Client: What is the target, and where is the site?

Consultant: It is the endoribonuclease YbeY from a Planctomycetota bacterium. The site spans its N-terminal strand, the neighbouring helix and an acidic loop.

Client: Here is the target sequence: MMDVTVVCDRVPLDAEVLSRVTAAIFRGEGADPLSVSLVVVDDAHMRQVNAEHLGHDWTTDVIAFDLREDTLDEDGPECEVYVNAELAAREASSRGGEASSELLFYVVHGLLHLLGYHDGTPAERGGMHALQRRYLEAAGVIPPN

And here is the starting design, a 63-residue minibinder: MTIFLPGAKPVPTARAARIKARRFLRENFTPEERENAIVFILVFRDEDGELRYQIESVNVEEQ

Predicted complex (target, then binder):
């Protein structure tokens, strides 16, 4: 199950596409579906999340929080994923692509981190980007350039 | 299938709204329907500054 809170509505997000993308990831990784809270934000909100939780004063594309060891509420999500729609729109415009594909690229990135993938080295980053593209393609989404 | 739901309700925080929306799904849908369900939530402040939420839509897979 996924709940989606749209704080920034600059980029359309189709529920059926999102469902196909997330199903493709969990199936492809052989994982049980994660219970996700997805929050679609702008630069200012992302900077605020970064400052409050990670001690950083900058914006980024995606932040994912693993809550699976948090047992305070039975209705709570297993993870929270914040994605920056303002950045997605900016990057898509710069590259001549679709902002929705860019935003979904951030969603996939966050979910792969929660499933144990890392991107701390150039090789890991390249491998992760390739996997993000594959899951978007599997769901019928043209990935970003 | 997408289901659109009316009405905005007061809520103390955006996190509480997400919990209430998830509880609504647990109370009104089967575990199979909820497994891959997506719920869209609108959270906003009204004219009096009170935080409110609305379940905008529920997308469930057909069985």
């Amino acid at each position: 199950m996924m709940d989606v809170t749209v704080v920034c509505d600059r980029v359309p997000l189709d529920a059926e596409v999102l469902s196909r993308v997330t199903a493709a990831i969990f199936r492809g990784e052989g994982a049980d579906p994660l219970s996700v809270s997805l929050v679609v934000v702008d630069d200012a909100h992302m900077r605020q999340v970064n400052a409050e939780h990670l001690g950083h004063d900058w914006t980024t594309d995606v932040i994912a929080f693993d809550l699976r060891e948090d047992t305070l509420d039975e209705d709570g999500p297993e993870c929270e994923v914040y994605v920056n729609a303002e950045l997605a729109a900016r990057e898509a415009s710069s590259r001549g692509g679709e902002a929705s594909s860019e935003l979904l690229f951030y969603v996939v990135h966050g979910l792969l981190h929660l499933l144990g993938y890392h991107d701390g080295t150039p090789a890991e980053r390249g491998g992760m980007h390739a996997l993000q593209r594959r899951y978007l393609e599997a769901a019928g989404v043209i990935p970003p350039n | 299938m997408t289901i659109f739901l009316p009405g905005a309700k007061p809520v103390p925080t955006a996190r509480a709204a997400r919990i209430k929306a998830r509880r609504f799904l647990r109370e009104n849908f089967t575990p199979e329907e909820r497994e891959n369900a997506i719920v869209f939530i609108l959270v906003f402040r009204d004219e009096d500054g009170e935080l409110r939420y609305q379940i905008e839509s529920v997308n469930v897979e057909e069985q």

How do they fit together?

Consultant: The binder's second strand pairs with the target's backbone at M2 and V4, while its first helix faces the target's acidic D3, D73, E74 and D75. All structures and binding outcomes here are computed predictions, and none has been measured. Each step is compared with the parent, the best design so far.

Client: What does R22L do in the binder's helix?

Consultant: It is predicted to be deleterious. The arginine forms a salt bridge with target D3, hydrogen-bonds to S35 and the V36 backbone, and lies against M1, D75 and P77. Leucine cannot supply those polar bonds, which may be why no reliable complex emerges.

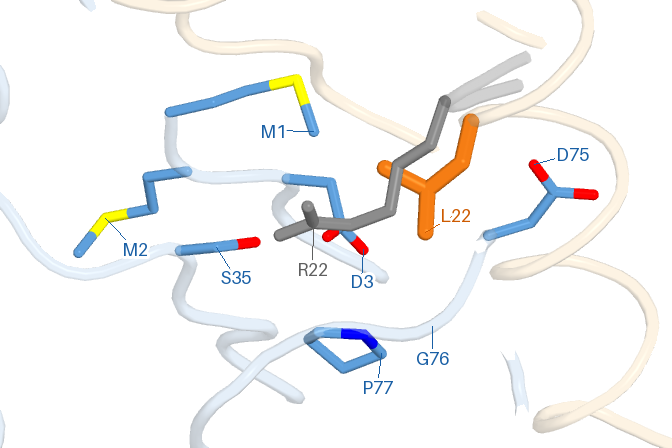
R22L near target M1, D3, S35 and D75, with the old side chain gray, the new one orange and target residues blue. In every panel, a dashed line is a polar contact in that particular model; the description keeps to bonds found in a majority of the models.

Client: And F40Y in the second strand, with N59R in the third?

Consultant: Together they are predicted to be damaging. Binder F40 rests on target V4, V6 and A15, and binder N59 also touches A15. The variant has no dependable binding mode. A hydroxyl or a long charged chain could disturb this nonpolar patch, but their effects cannot be separated.

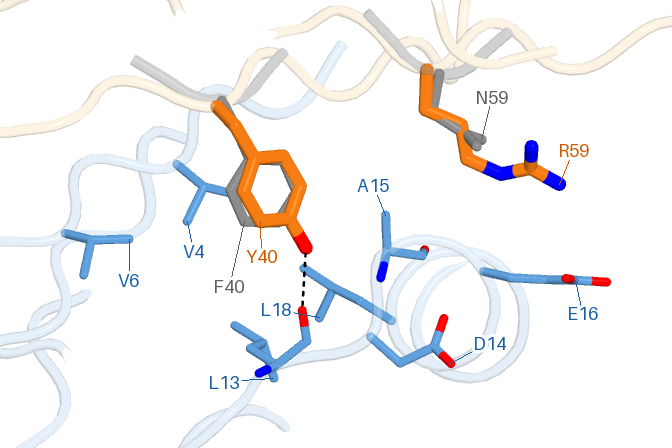
F40Y and N59R beside target V4, V6, A15 and E16.

Client: What about I38M, in the second strand?

Consultant: That swap is predicted to be deleterious. Isoleucine sits against L18 and S19 of the target's helix, whereas with methionine the placement becomes uncertain. A branched, strand-favoring side chain may hold this spot better than a flexible one.

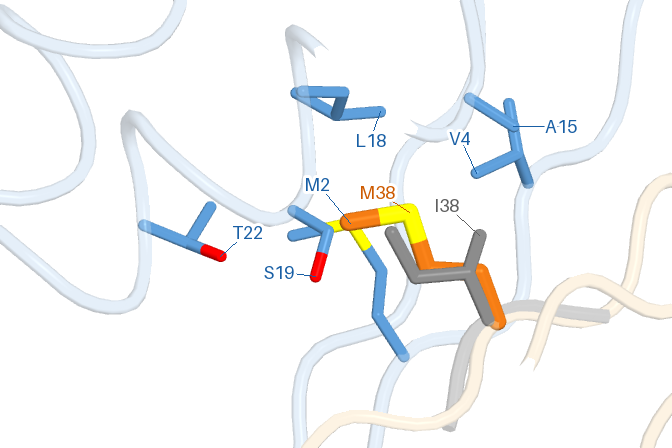
I38M next to target L18, S19 and T22.

Client: How does F40P fare?

Consultant: Proline is predicted to be damaging, and no convincing complex forms. It gives up the ring that covers target V4, V6 and A15. It also lacks a backbone NH and probably distorts the pairing strand.

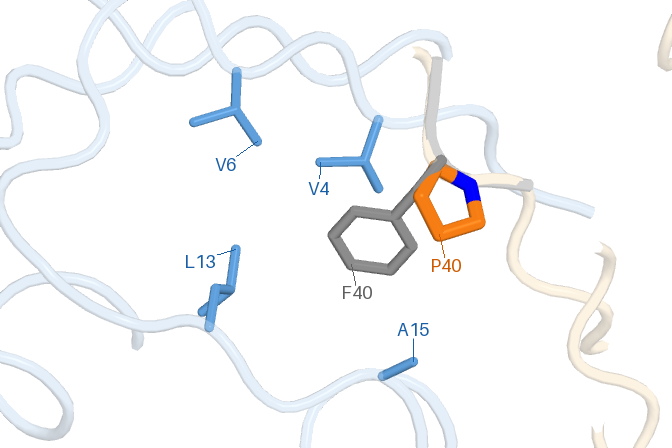
F40P facing target V4, V6, L13 and A15.

Client: And F40M?

Consultant: Methionine is predicted to be beneficial, so it enters the parent. It keeps contact with target V4 and A15, while target V6 now meets binder L42 and gains a backbone hydrogen bond with binder I41. The flexible chain seems to let the strands pair further, outweighing a lost salt bridge between binder R23 and target D75.

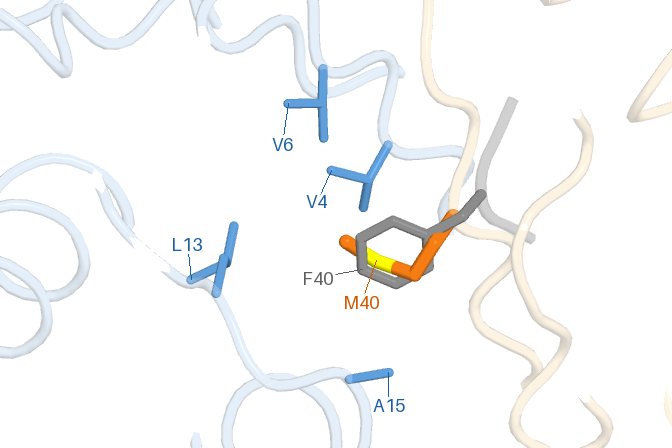
F40M among target V4, V6, L13 and A15.

Client: What happens with N36D, in the loop before that strand?

Consultant: It is predicted to be neutral, and the parent keeps asparagine. That side chain only grazes target M1, S19 and P33, and aspartate only grazes S19, so little appears to be at stake.

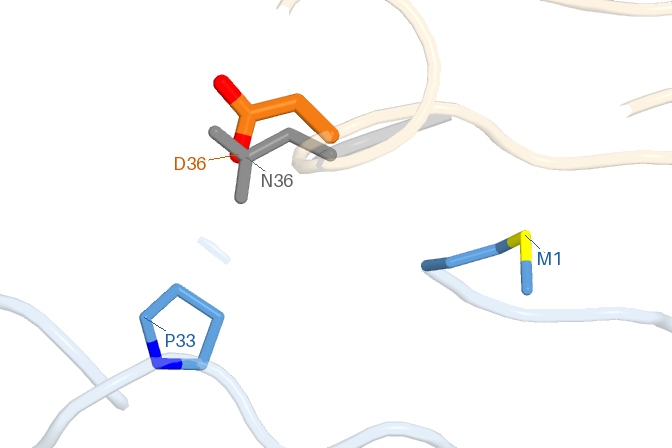
N36D near target M1 and P33.

Client: And R15M, in the helix?

Consultant: The swap is predicted to be deleterious. Arginine forms a salt bridge with target E80, while methionine finds no lasting partner. Positive charge probably suits this acidic surface.

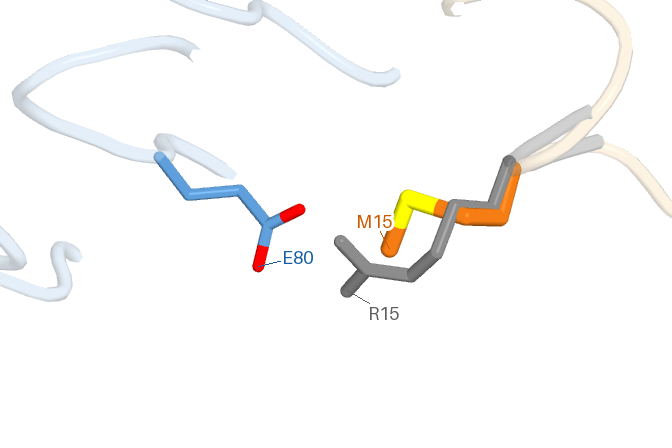
R15M with target E80.

Client: What does E35Y do in the binder's loop?

Consultant: It is predicted to be strongly advantageous and is carried forward. Glutamate offers only a backbone hydrogen bond to target M1. Tyrosine lies against target P33 and hydrogen-bonds to D32, plausibly a better match than a negative charge beside that aspartate.

Other contacts shift too. Binder T2 reaches target E16, and binder R15 pairs with target D73 and D75. Binder R18 releases target E80, and binder R22 lets go of target D3 and S35.

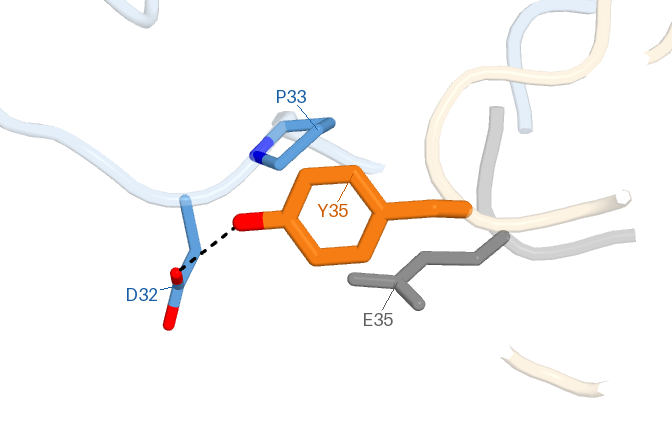
E35Y beside target D32 and P33.

Client: How about I19R, in the helix?

Consultant: It is predicted to be tolerated, without improvement, so the parent stands. Arginine keeps isoleucine's contact with target D75 and adds a salt bridge, but binder R15 loses its own bridge to D75. The charges may simply trade places.

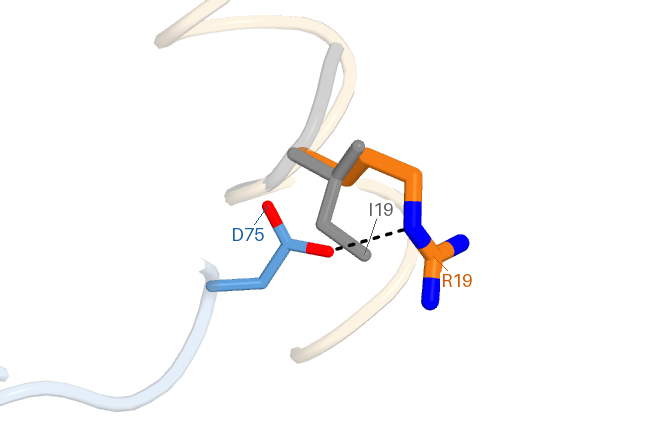
I19R next to target D75.

Client: And I19R together with V43I, in the second strand?

Consultant: The pair is predicted to be severely damaging. Binder R19 bridges to target D73, and binder I43 presses on target T5, which valine merely brushes. Meanwhile binder T2 loses target E16, and binder R15 loses D73. Since I19R alone changes little, suspicion falls on V43I or the combination.

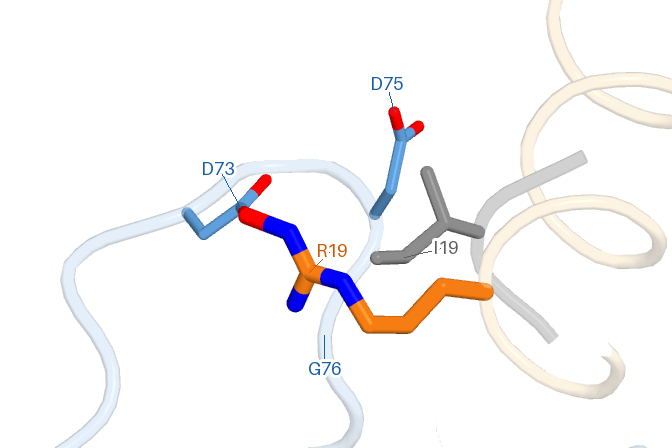
I19R near target D73, D75 and G76, with the old binder superimposed on the new pose.

Client: What about Y35L in the loop, with I41F in the second strand?

Consultant: This combination is predicted to be deleterious. Leucine still touches target P33 but cannot hydrogen-bond to D32. Phenylalanine preserves the backbone pairing with target V4 and V6 and adds contact with D3. Elsewhere, binder N36 loses the hydrogen bonds it makes to target S19 and T22 in the parent. Either swap could be responsible.

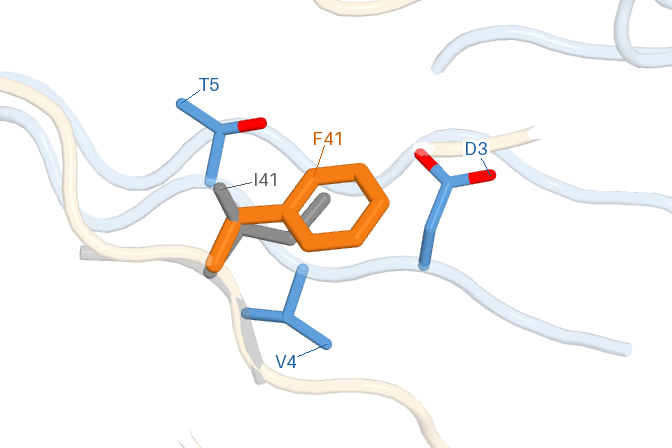
I41F beside target D3, V4 and T5.

Client: And V43I by itself?

Consultant: Alone, it is predicted to be highly deleterious. Isoleucine again leans on target T5, while binder T2 loses target E16 and binder R15 loses D75. Salt bridges return from binder R18 to target E80 and from binder R22 to target D3, without compensating. The extra bulk may nudge the binder into a poorer position.

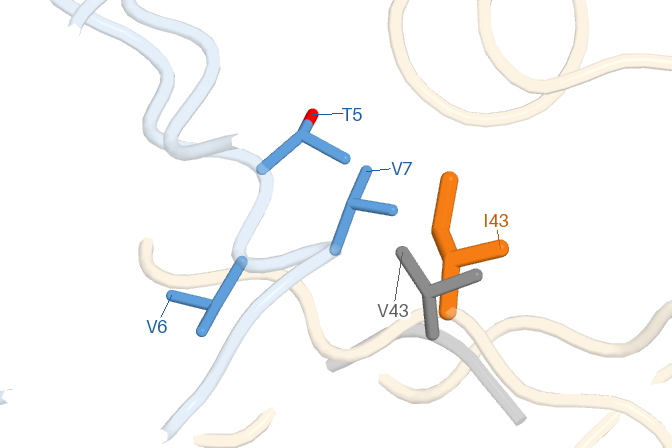
V43I alongside target T5, V6 and V7.

Client: What comes of R22K in the helix, with Y35W in the loop?

Consultant: Together they are predicted to be beneficial, and both join the parent. Lysine exchanges arginine's bonds to target D75 for contact with M1 and a hydrogen bond to the E74 backbone. Tryptophan gives up target D32 but spreads across A23, R27 and P33. Broader ring coverage and a retained positive charge are plausible advantages, though neither swap can take the credit alone.

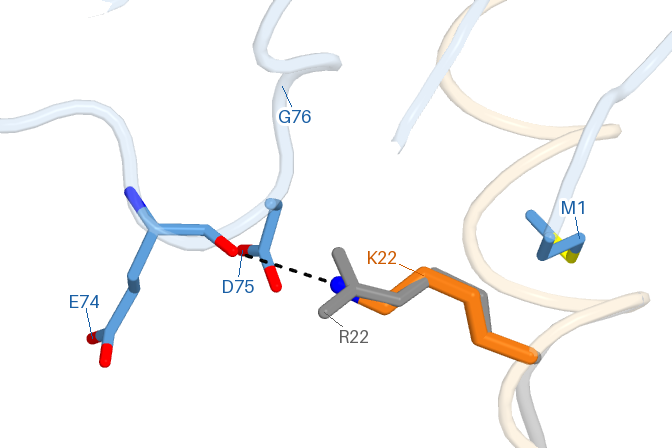
R22K near target M1, E74, D75 and G76.

Client: How does N59E do, in the third strand?

Consultant: It is predicted to be very damaging. Asparagine touches target A15 and, in this parent, hydrogen-bonds to E16 and S19. Glutamate cannot donate those bonds and likely repels E16, and the complex no longer settles into a credible arrangement.

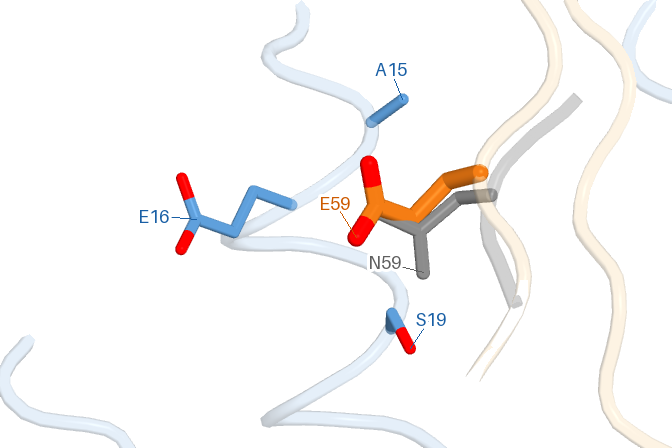
N59E facing target A15, E16 and S19.

Client: And T2Y, in the first strand?

Consultant: Tyrosine is predicted to be strongly deleterious, leaving the binder's position unresolved. Threonine hydrogen-bonds to target E16 through both backbone and side chain. A large ring probably cannot reproduce that close geometry.

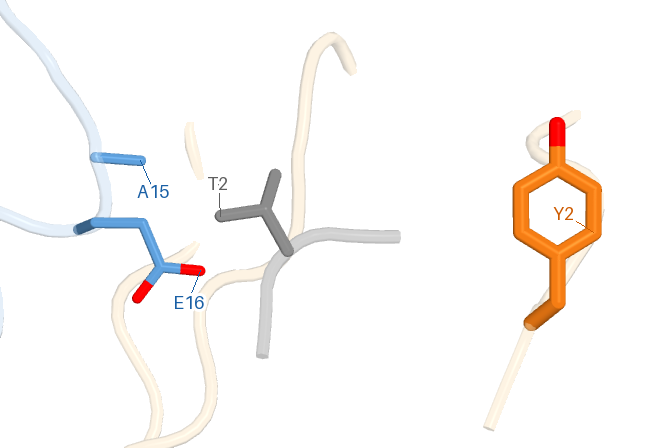
T2Y near target A15 and E16, with the variant overlaid on the earlier design's pose.

Client: What about A21E, in the helix?

Consultant: That is predicted to be severely damaging, with no trustworthy complex. Alanine makes only glancing contact with target M1, so lost contacts hardly explain it. Glutamate may crowd the space or bring negative charge too near target D3.

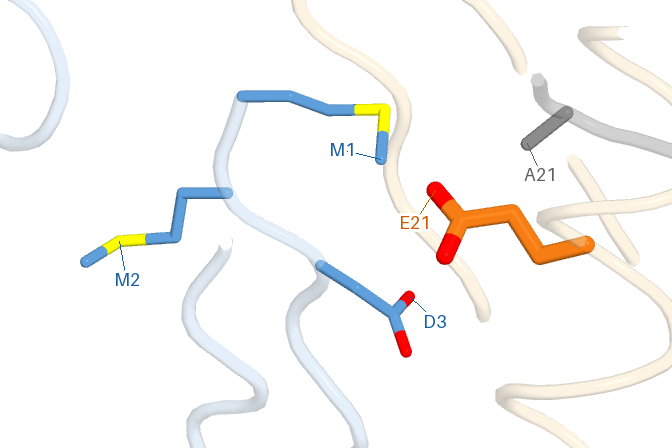
A21E beside target M1, M2 and D3.

Client: And R18H, in the same helix?

Consultant: Histidine is predicted to be highly deleterious. Here arginine forms a salt bridge with target D3, hydrogen-bonds to S35 and the D75 backbone, and rests against M1 and P77. Histidine retains much of this contact, but the D3 bridge becomes a plain hydrogen bond and the D75 link goes. Binder R15 also loses its bridge to target D75. Reach and full positive charge both seem to matter.

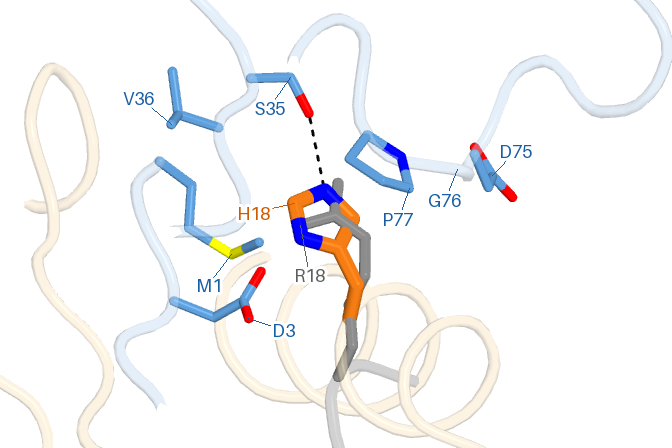
R18H among target M1, D3, S35, D75 and P77.

Client: What does I19A do?

Consultant: It is predicted to be neutral and is not kept. Alanine scarcely reaches target D75, which isoleucine lies against, and binder R15 loses its bridge to D75. Those contacts look dispensable in this variant.

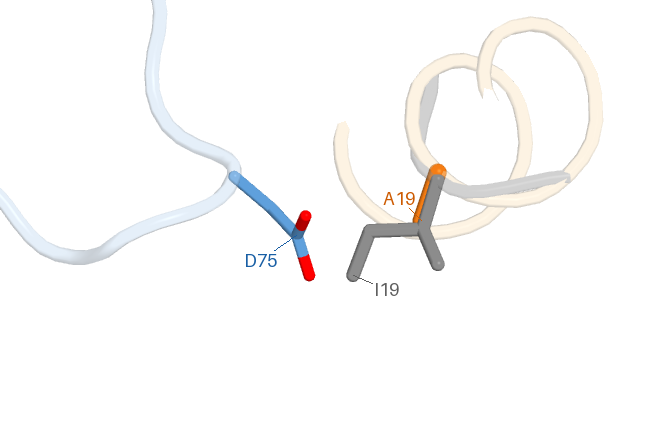
I19A with target D75.

Client: And I38V with V43L, both in the second strand?

Consultant: The two swaps are predicted to be damaging together. Binder V38 keeps target L18 and S19 but trades M2 for A15. Binder L43 meets target T5 and V7 more firmly than valine does, and binder T2 and N59 both lose their bonds to target E16. This resembles V43I, although I38V may contribute.

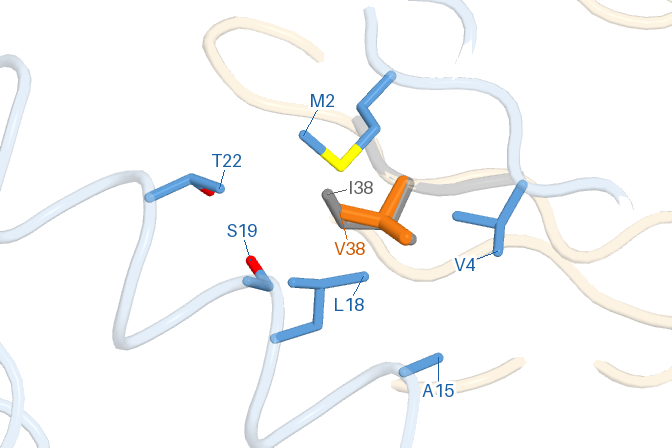
I38V near target M2, A15, L18 and S19.

Client: Which design is best overall?

Consultant: The one with R22K, E35W and F40M relative to the start. It is predicted to bind far better, with a confidently modelled interface.

Its sequence is: MTIFLPGAKPVPTARAARIKAKRFLRENFTPEERWNAIVMILVFRDEDGELRYQIESVNVEEQ

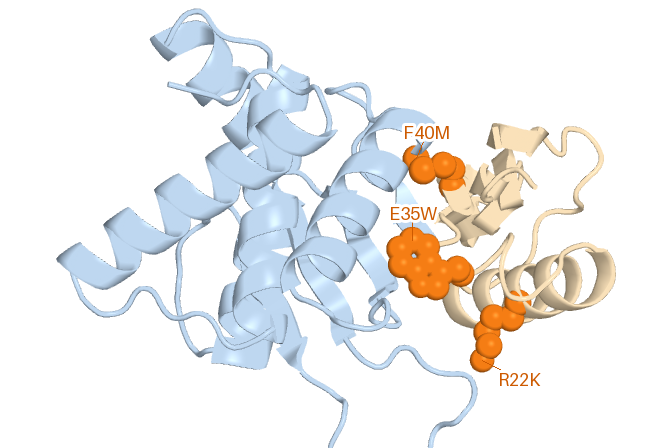
The final complex, with the target pale blue, the binder pale orange and side chains that differ from the start as orange spheres.

Client: So what does this target want from a binder?

Consultant: The predictions favor a strand whose backbone, at binder A37, V39 and I41, pairs with target M2, V4 and V6. Along it, they favor isoleucine at binder position 38 against target L18 and S19, and flexible, nonpolar methionine at 40 against target V4 and A15. A large aromatic at binder position 35 suits the surface around target P33.

Facing the target's acidic residues, they favor positive charge: binder R18 at target D3, with binder R15 and K22 toward the acidic loop. Around target E16, they favor small hydrogen-bond donors, binder T2 and N59. Binder position 19 is permissive, and 36 accepts aspartate in the earlier parent.

They disfavor removing those positive charges, placing glutamate at binder positions 21 or 59, putting proline in the pairing strand, and adding bulk at binder positions 2 or 43.